The hard part of this site is its charge. The target is an SH3 domain-containing protein from Actinomadura, and the face in question is crowded with basic side chains: Arg52, Arg54, Arg59, Arg62, Arg68 and Arg90, with His48, His49 and His66 among them. Between them lie greasy patches, chiefly Val45, Val50, Leu51, Val63, Val64 and Phe99, and one acid, Asp96, sits close to Arg59. A binder has to satisfy the arginines, cover the greasy patches and avoid bringing more positive charge to a surface that already has plenty.

The binder is a nanobody, numbered here sequentially along its chain. Its third loop, CDR3, runs beside the exposed target strand from His49 to Arg54 and pairs with it backbone to backbone. Around that core, binder Ile98, Ile105 and Ile108 supply greasy contacts, Tyr54 in CDR2 reaches Arg62 and the backbone of Val63, and Asp104 and Asp61 form salt bridges with Arg59 and Arg90. Each mutant below is built on the running best, meaning the strongest design so far. Every structure here is a model and every effect on binding a computed estimate; none has been tested in the laboratory.

Target sequence: MKTWQTAALAVPLITFSMLAPAQAEASQTARPRPVHTCRWNVIRVHDHHVLRVRTGPGRRFRVVGHLRHDARRVPGDCRKSRHGWVYLHRPKGWADGHFLRKVR

Starting nanobody sequence: QVQLQESGGGSVQAGGSLRLSCVASGSIDNIGMMDWYRQAPGKQRELVAGIFYYGQTRYGDFVKGRFTISRDNAKNTVYLQMDSLKPEDTAVYYCAAIYGDDGDIAPIYWGHGTQVTVSS

Co-folded model of the target and the binder:
């Protein structure tokens, strides 16, 4: 009976958006840097499985998407987070970099 | 294990509408997300829409408001309402169930698919 439950749970107010404006602190001569997008292939995920995409860089963060085991050239940030997570642009969210390989 | 049965596919003219259904049965207690994917000949399977156990929805970029995913918990059924259909929407549409919310990878189970054909 409970195959899906709408969890009307309060989403934590803390979002990752608090960090994006840090670039607004650029000095008088700073210009917007070009958006750096890299491409990533999913690796080390067997067929019949998917790679989770989360709201933040860690397993404690809520799942917001998935990538197929054979997904290729997924757009994302070029740098991994401190703990090895990659911010993906499509879908938007974080995935564990252990399962991603940067490609040209 | 879960069993997924799609229905509601068929042929429609461009601009028309279809409603797909996916009934889940079997081991359904730990499903974290139900998705619709599609695959056209010669193309990779791509996400159309998904609905999480907490109710949030997600759509592929190409959908842009034309499709709506919803669910009926009493019937263990997920729906895909497809409006303003275009010939490029022609594909086999698959229901998928993705288990759990822990770890980095998750098992995914697929239905058999239902054909949608949109003629100009």

### Tyr99Asn

The first replacement is in CDR3. Tyr99 touches the target through its backbone, which hydrogen-bonds to target Arg52; its side chain has no listed contact.

This mutant is expected to reduce affinity, so the starting design remains the running best. Asn99 keeps the backbone hydrogen bond, but the whole pose shifts. Binder Tyr54 loses both its contact with Arg62 and its hydrogen bond to the backbone of Val63, and Ile98 leaves Val50. The loss of Tyr54's anchoring is a plausible reason, though why asparagine should trigger it is not clear.

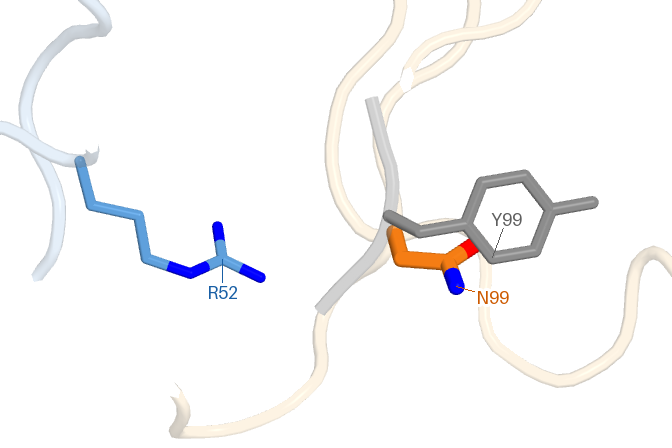
Tyr99Asn beside target Arg52, with the old side chain gray, the new one orange, the target's residues blue, and the old binder laid onto the new pose. In every panel, a dashed line is a polar contact in that particular model; the text follows the consensus of the predictions, so the two can differ.

### Gly100Ser + Asp102Pro

Two CDR3 positions change together. In the running best, the backbones of both Gly100 and Asp102 hydrogen-bond to target Arg52.

Computed binding goes down, and the running best stands. Ser100 now only grazes Arg52, while the backbone of Pro102 bonds to Arg54 instead. Tyr54 again loses Arg62 and the Val63 backbone. Weaker backbone pairing and a lost tyrosine anchor probably both matter, but the pair cannot tell us which replacement is responsible.

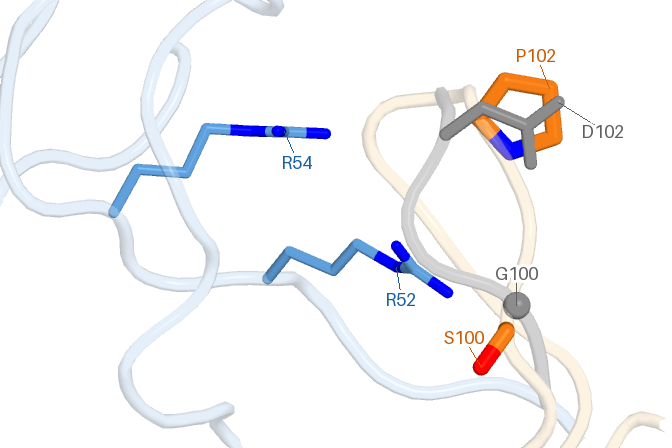
Gly100Ser and Asp102Pro near target Arg52 and Arg54.

### Gly103Lys

Gly103 sits at the tip of CDR3, where its backbone hydrogen-bonds to both target Arg52 and target Arg54.

The modelled interaction gets weaker, and the mutant is set aside. Lys103 preserves both backbone bonds, and binder Asp101 even gains a salt bridge with Arg52, yet the pose shifts. A likely burden is the new side chain itself, bulky where glycine had none and positively charged among arginines.

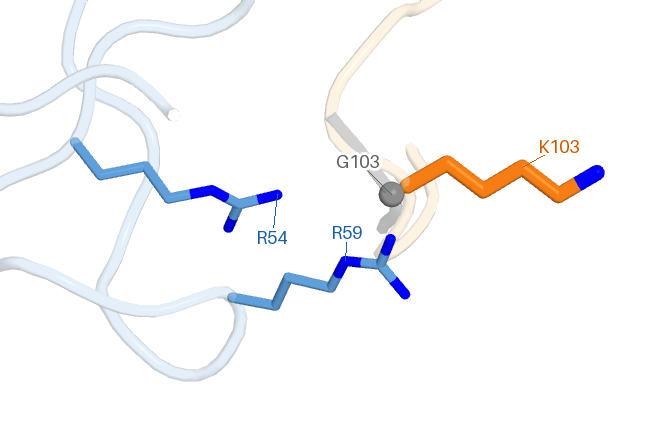
Gly103Lys near target Arg54 and Arg59.

### Asp101Pro + Asp104Asn

Both replacements remove an acid from CDR3. The backbone of Asp101 hydrogen-bonds to target Arg54. Asp104 does more: its backbone pairs with Arg52, and its side chain forms a salt bridge with Arg59 and lies against Asp96 and Phe99, with the like charge of Asp96 uncomfortably near.

Affinity is expected to fall, so nothing is carried forward. Pro101 bonds through its backbone to Arg52 rather than Arg54. Asn104 keeps its backbone pairing, gives up the salt bridge and Phe99, and gains a hydrogen bond to Asp96 and contact with Trp85. The pose moves, and Tyr54 loses its hydrogen bond to the backbone of Val63. That last loss may contribute, but the two replacements cannot be separated here.

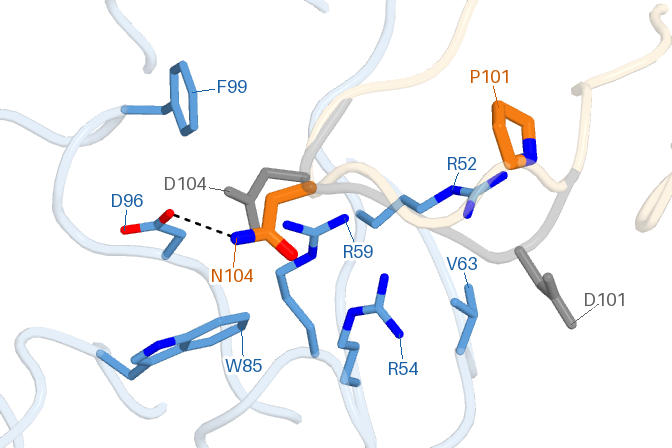
Asp101Pro and Asp104Asn near target Arg52, Arg54, Arg59, Val63, Trp85, Asp96 and Phe99.

### Gly103Ala

Gly103 is tested again, this time with the smallest possible side chain and no charge. As before, the glycine's backbone bonds to target Arg52 and Arg54.

Computed binding goes down here too, and the running best is unchanged. Ala103 retains both backbone bonds, and binder Tyr37 picks up contact with His66, so the listed contacts do not explain the drop. Since alanine carries no charge, repulsion from the arginines cannot be the whole story for lysine either. The simplest inference is that this spot suits a residue with no side chain.

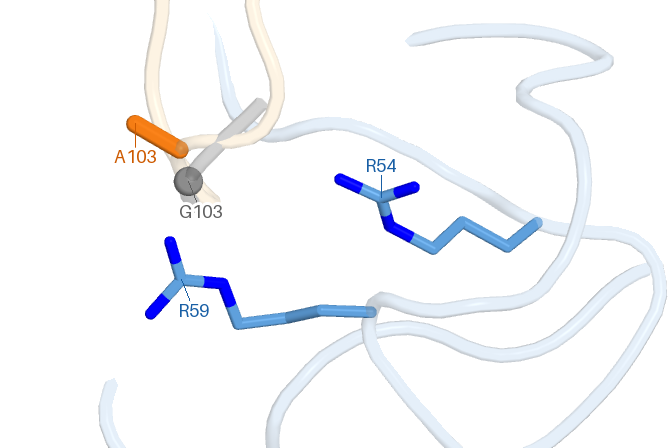
Gly103Ala near target Arg54 and Arg59.

### Ile51Asn + Ile98Leu

Ile51, in CDR2, has no steady contact with the target. Ile98, in CDR3, lies against target Val50 and His66.

This pair is expected to reduce affinity severely, and the running best stays put. Leu98 still covers Val50 and His66, but the pose shifts: Phe52 leaves Val63 and Ile105 leaves Leu51, while Asp104 gains a salt bridge with Arg54. Exchanging greasy Ile51 for polar asparagine may disturb the binder's own loop, although no single replacement isolates that effect.

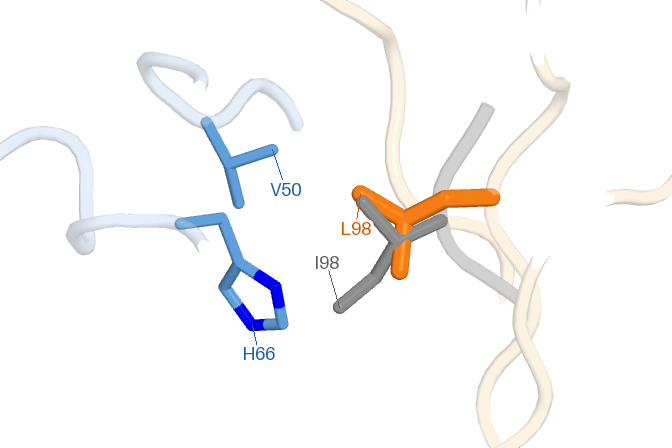
Ile98Leu near target Val50 and His66, with the old binder laid onto the new pose.

### Asp104Thr + Pro107Leu

Asp104 returns, now paired with Pro107, which lies against target His49. Asp104 still has its backbone pairing with Arg52, its salt bridge with Arg59, and its contacts with Asp96 and Phe99.

Computed binding is essentially unchanged, so the running best is kept. Thr104 holds the backbone pairing, Asp96 and Phe99 but loses the salt bridge; Leu107 still covers His49, and Asp101 gains a salt bridge with Arg52. Losing the attraction to Arg59 may be offset by losing the repulsion from Asp96.

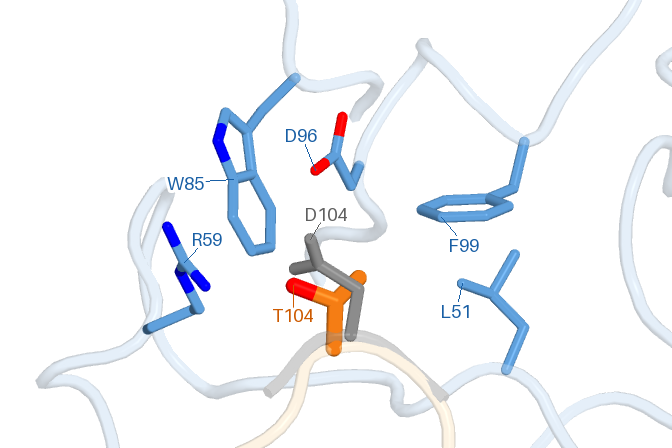
Asp104Thr near target Leu51, Arg59, Trp85, Asp96 and Phe99.

### Tyr53Ser

Tyr53 is in CDR2, next to the anchoring Tyr54, but has no steady contact with the target.

The modelled interaction gets stronger, and Tyr53Ser enters the running best. Ser53 makes no steady contact either, and no other contact changes. The contacts therefore offer no explanation; all that can be said is that a large aromatic side chain is not needed here.

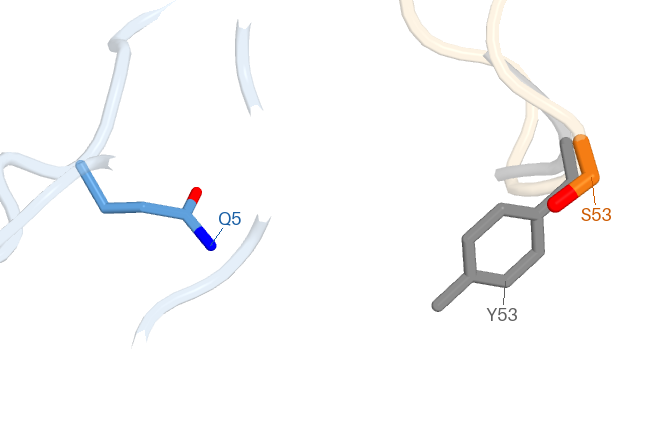
Tyr53Ser near target Gln5.

### Gly32Glu

Gly32, in CDR1, has no steady contact with the target. The replacement puts an acid near a basic surface.

The prediction is a draw, and Gly32 is retained. Glu32 does find partners: a salt bridge with target Arg52, a hydrogen bond to His66 and contact with Val63. But the pose shifts, and the CDR3 backbone pays for it, with Gly100 and Asp102 losing their bonds to Arg52 and Asp101 switching from Arg54 to Arg52. The new attraction and the disrupted pairing probably cancel.

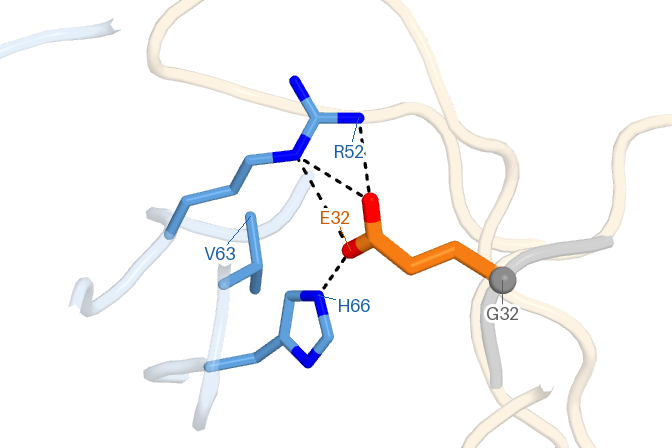
Gly32Glu near target Arg52, Val63 and His66, with the old binder laid onto the new pose.

### Met33Glu + Asp35Ala

Two CDR1 positions that share one partner change together. Met33 lies against target His66, and Asp35 hydrogen-bonds to the same histidine.

This mutant is expected to enhance affinity, and both replacements join the running best. Glu33 now makes a hydrogen bond to His66 as well as lying against it, while Ala35 has no steady contact. Ile105 gains His49, and Asp101 loses its backbone bond to Arg54. An acid at position 33 plausibly suits a polar histidine better than methionine does, but the credit belongs to the pair.

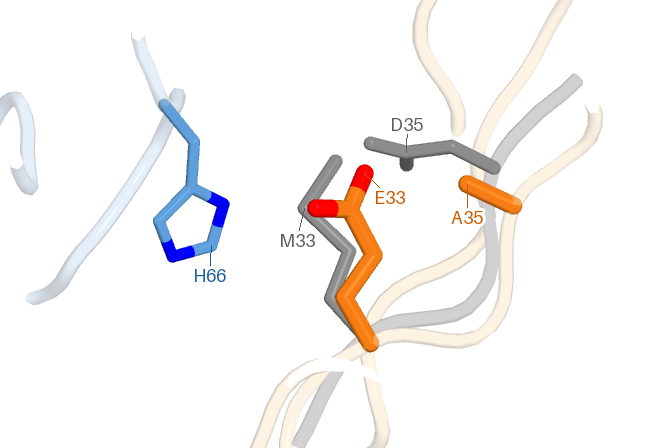
Met33Glu and Asp35Ala near target His66.

### Phe52Leu + Pro107Val

Phe52, in CDR2, covers target Val63 and Val64. Pro107, in CDR3, covers His49.

Computed affinity barely moves, so neither replacement is adopted. Leu52 keeps Val64 but loses Val63, as might be expected of a smaller side chain, and Val107 still covers His49. Around His66 the contacts are reshuffled: Glu33 and Ile98 no longer lie against it, while Tyr37 and Arg58 now hydrogen-bond to it. Gains and losses seem to balance.

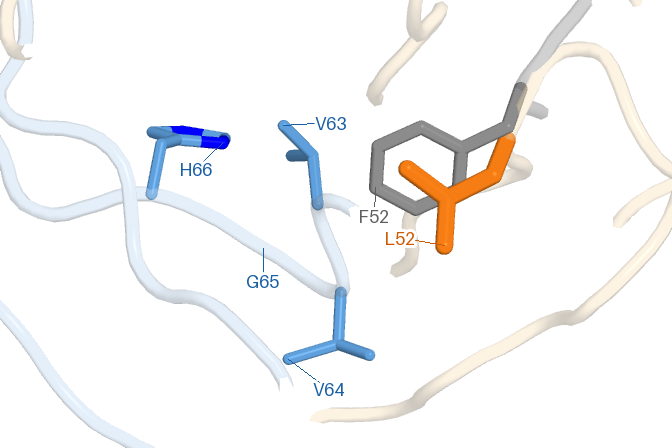
Phe52Leu near target Val63, Val64, Gly65 and His66.

### Tyr99Gly

Position 99 is revisited, this time with the side chain removed altogether. Tyr99 still holds target Arg52 through its backbone.

No real change in binding is predicted, and Tyr99 stays. Gly99 keeps the backbone bond, although Tyr37 loses Arg68 and Ile98 loses Val50. This fits a position whose side chain contributes little to the contact. The poorer result for asparagine, obtained in an earlier background, came with a shifted pose and the loss of Tyr54's contacts, neither of which appears here.

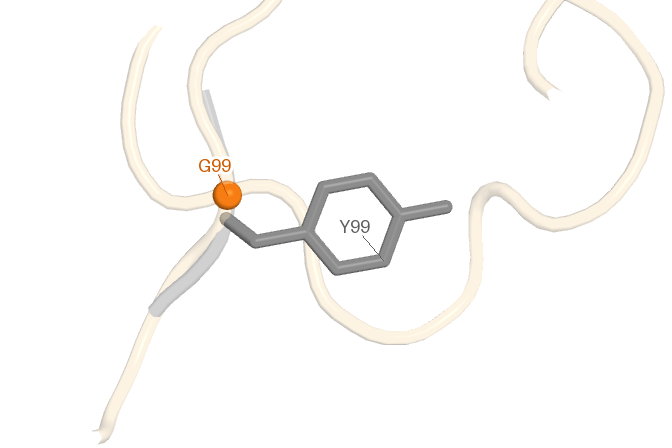
Tyr99Gly, with no target residue close enough to be drawn.

### Pro107Thr

Pro107 is now replaced alone. It lies against target His49 near the end of the CDR3 contact.

The predicted affinity is about the same, and proline is kept. Thr107 merely skims His48 and His49, and Ile98 drops its contact with Val50. The contact made by Pro107 is probably worth little to the interface as a whole.

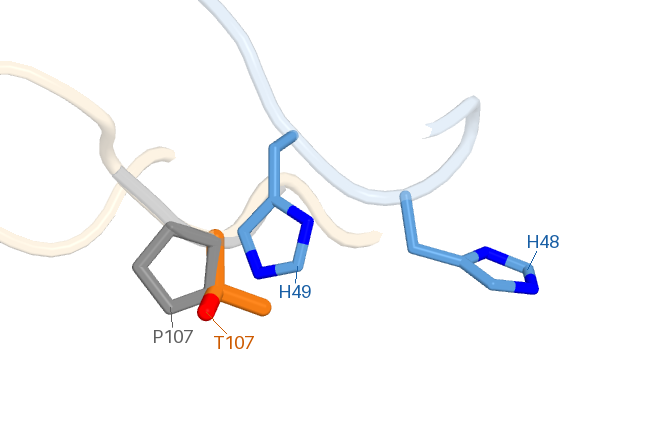
Pro107Thr near target His48 and His49.

### Tyr54Arg + Arg58Val

Both replacements are in CDR2. Tyr54 lies against target Arg62 and hydrogen-bonds to the backbone of Val63; binder Arg58 rests on Gly65.

The modelled interaction gets weaker, and the running best survives. The new arginine at position 54 finds no steady contact, while Val58 moves onto Val64. Ile98 also loses Val50, and Ile105 loses His49. Placing a positive charge where tyrosine met Arg62 is a likely fault, though Arg58Val may share the blame.

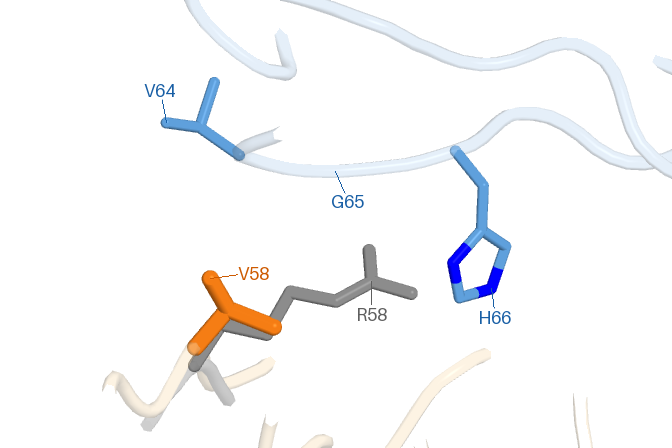
Arg58Val near target Val64, Gly65 and His66.

### Asp101Thr

Since the changes in CDR1, Asp101 has only brushed target Arg52, having lost its backbone bond to Arg54.

Affinity is expected to improve, and Asp101Thr is carried forward. The backbone of Thr101 hydrogen-bonds to Arg54, restoring a link present in the starting design. That recovered pairing is the likeliest reason. An acid near arginines looks attractive on paper, yet here the neutral residue is favored.

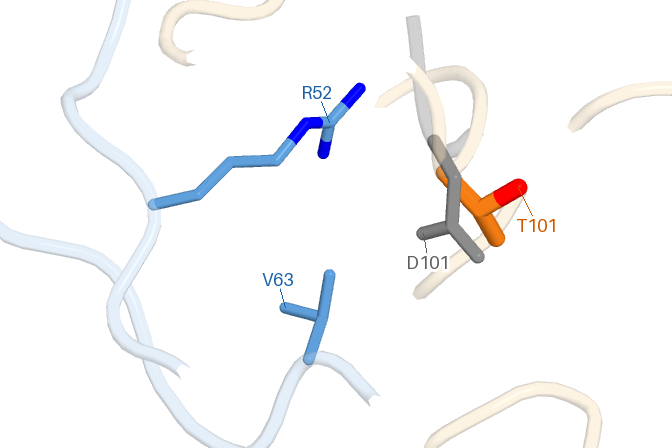
Asp101Thr near target Arg52 and Val63, with the old binder laid onto the new pose.

### Tyr99Pro + Ala106Leu

Tyr99 bonds through its backbone to target Arg52, and Ala106 pairs backbone to backbone with Val50.

Computed binding goes down, and the mutant is dropped. Both backbone links survive, and Leu106 adds contact with Arg52. Elsewhere, Gly100 loses its bond to Arg52, Thr101 switches from Arg54 to Arg52, and Glu33 no longer lies against His66, though Tyr37 and Arg58 gain hydrogen bonds to that histidine. The bulkier leucine or the rigid proline may disturb the pairing; the pair does not say which.

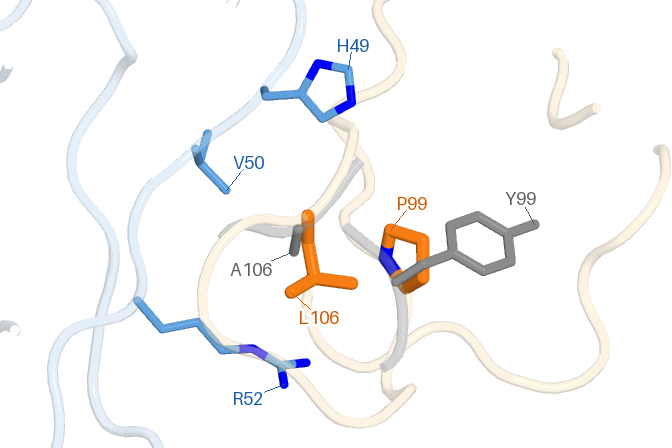
Tyr99Pro and Ala106Leu near target His49, Val50 and Arg52.

### Ile108Thr

Ile108 closes the CDR3 contact. Its backbone pairs with target His48, and its side chain covers His48, His49 and Val50.

This replacement is expected to reduce affinity, so Ile108 remains. Thr108 keeps the backbone pairing but loses all the side-chain contacts. Glu33 also stops lying against His66, while Arg45 comes to rest on Arg68. A smaller, more polar side chain probably cannot replace isoleucine's greasy cover.

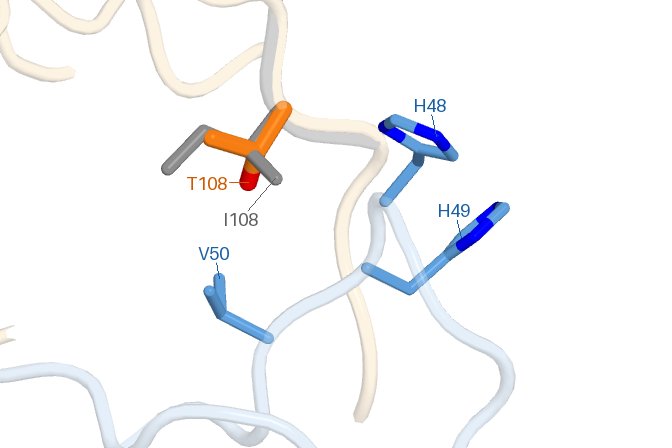
Ile108Thr near target His48, His49 and Val50.

### The overall best

The best design carries Met33Glu, Asp35Ala, Tyr53Ser and Asp101Thr, and is predicted to bind far more strongly than the starting nanobody. Its model also shows framework and CDR1 residues, notably Asn76 and Asp29, touching the target's first four residues, a contact that no mutant tests directly.

Final nanobody sequence: QVQLQESGGGSVQAGGSLRLSCVASGSIDNIGEMAWYRQAPGKQRELVAGIFSYGQTRYGDFVKGRFTISRDNAKNTVYLQMDSLKPEDTAVYYCAAIYGTDGDIAPIYWGHGTQVTVSS

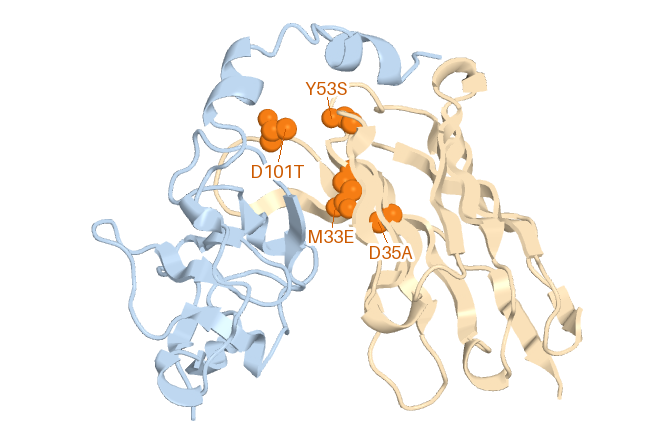
The whole final complex, with the target pale blue, the binder pale orange, and the side chains that differ from the start shown as orange spheres.

### What this target wants from a binder

The predictions favor a CDR3 whose backbone stays paired with the target strand from His48 to Arg54. Position 103 should remain glycine, since both lysine and alanine weaken the computed binding. Position 101 favors threonine over aspartate. Position 108 needs a greasy side chain such as isoleucine to cover His48, His49 and Val50.

In CDR2, tyrosine at 54 looks like an anchor: its contacts vanish in several weaker mutants, and arginine there, tested alongside Arg58Val, does worse. Serine is preferred to tyrosine at 53, for reasons the contacts do not show. In CDR1, glutamate at 33 with alanine at 35 is a favorable answer to His66, though the two were never tested apart.

Some positions are forgiving. Position 107 accepts threonine alone, and leucine or valine within pairs, at no evident cost. Position 99 tolerates glycine but not asparagine in the background where each was tried. The salt bridge from Asp104 to Arg59 may be dispensable, since threonine there, paired with Pro107Leu, holds its own.

What to avoid is added positive charge near the arginines, side chains at position 103, and any change that shifts the pose enough to break the backbone pairing or free Tyr54. Asparagine at 51 together with leucine at 98 is the most damaging combination seen, so both isoleucines are best left alone until they are tested separately. A new salt bridge, as Gly32Glu shows, is not expected to help if it costs the pairing that holds the interface together.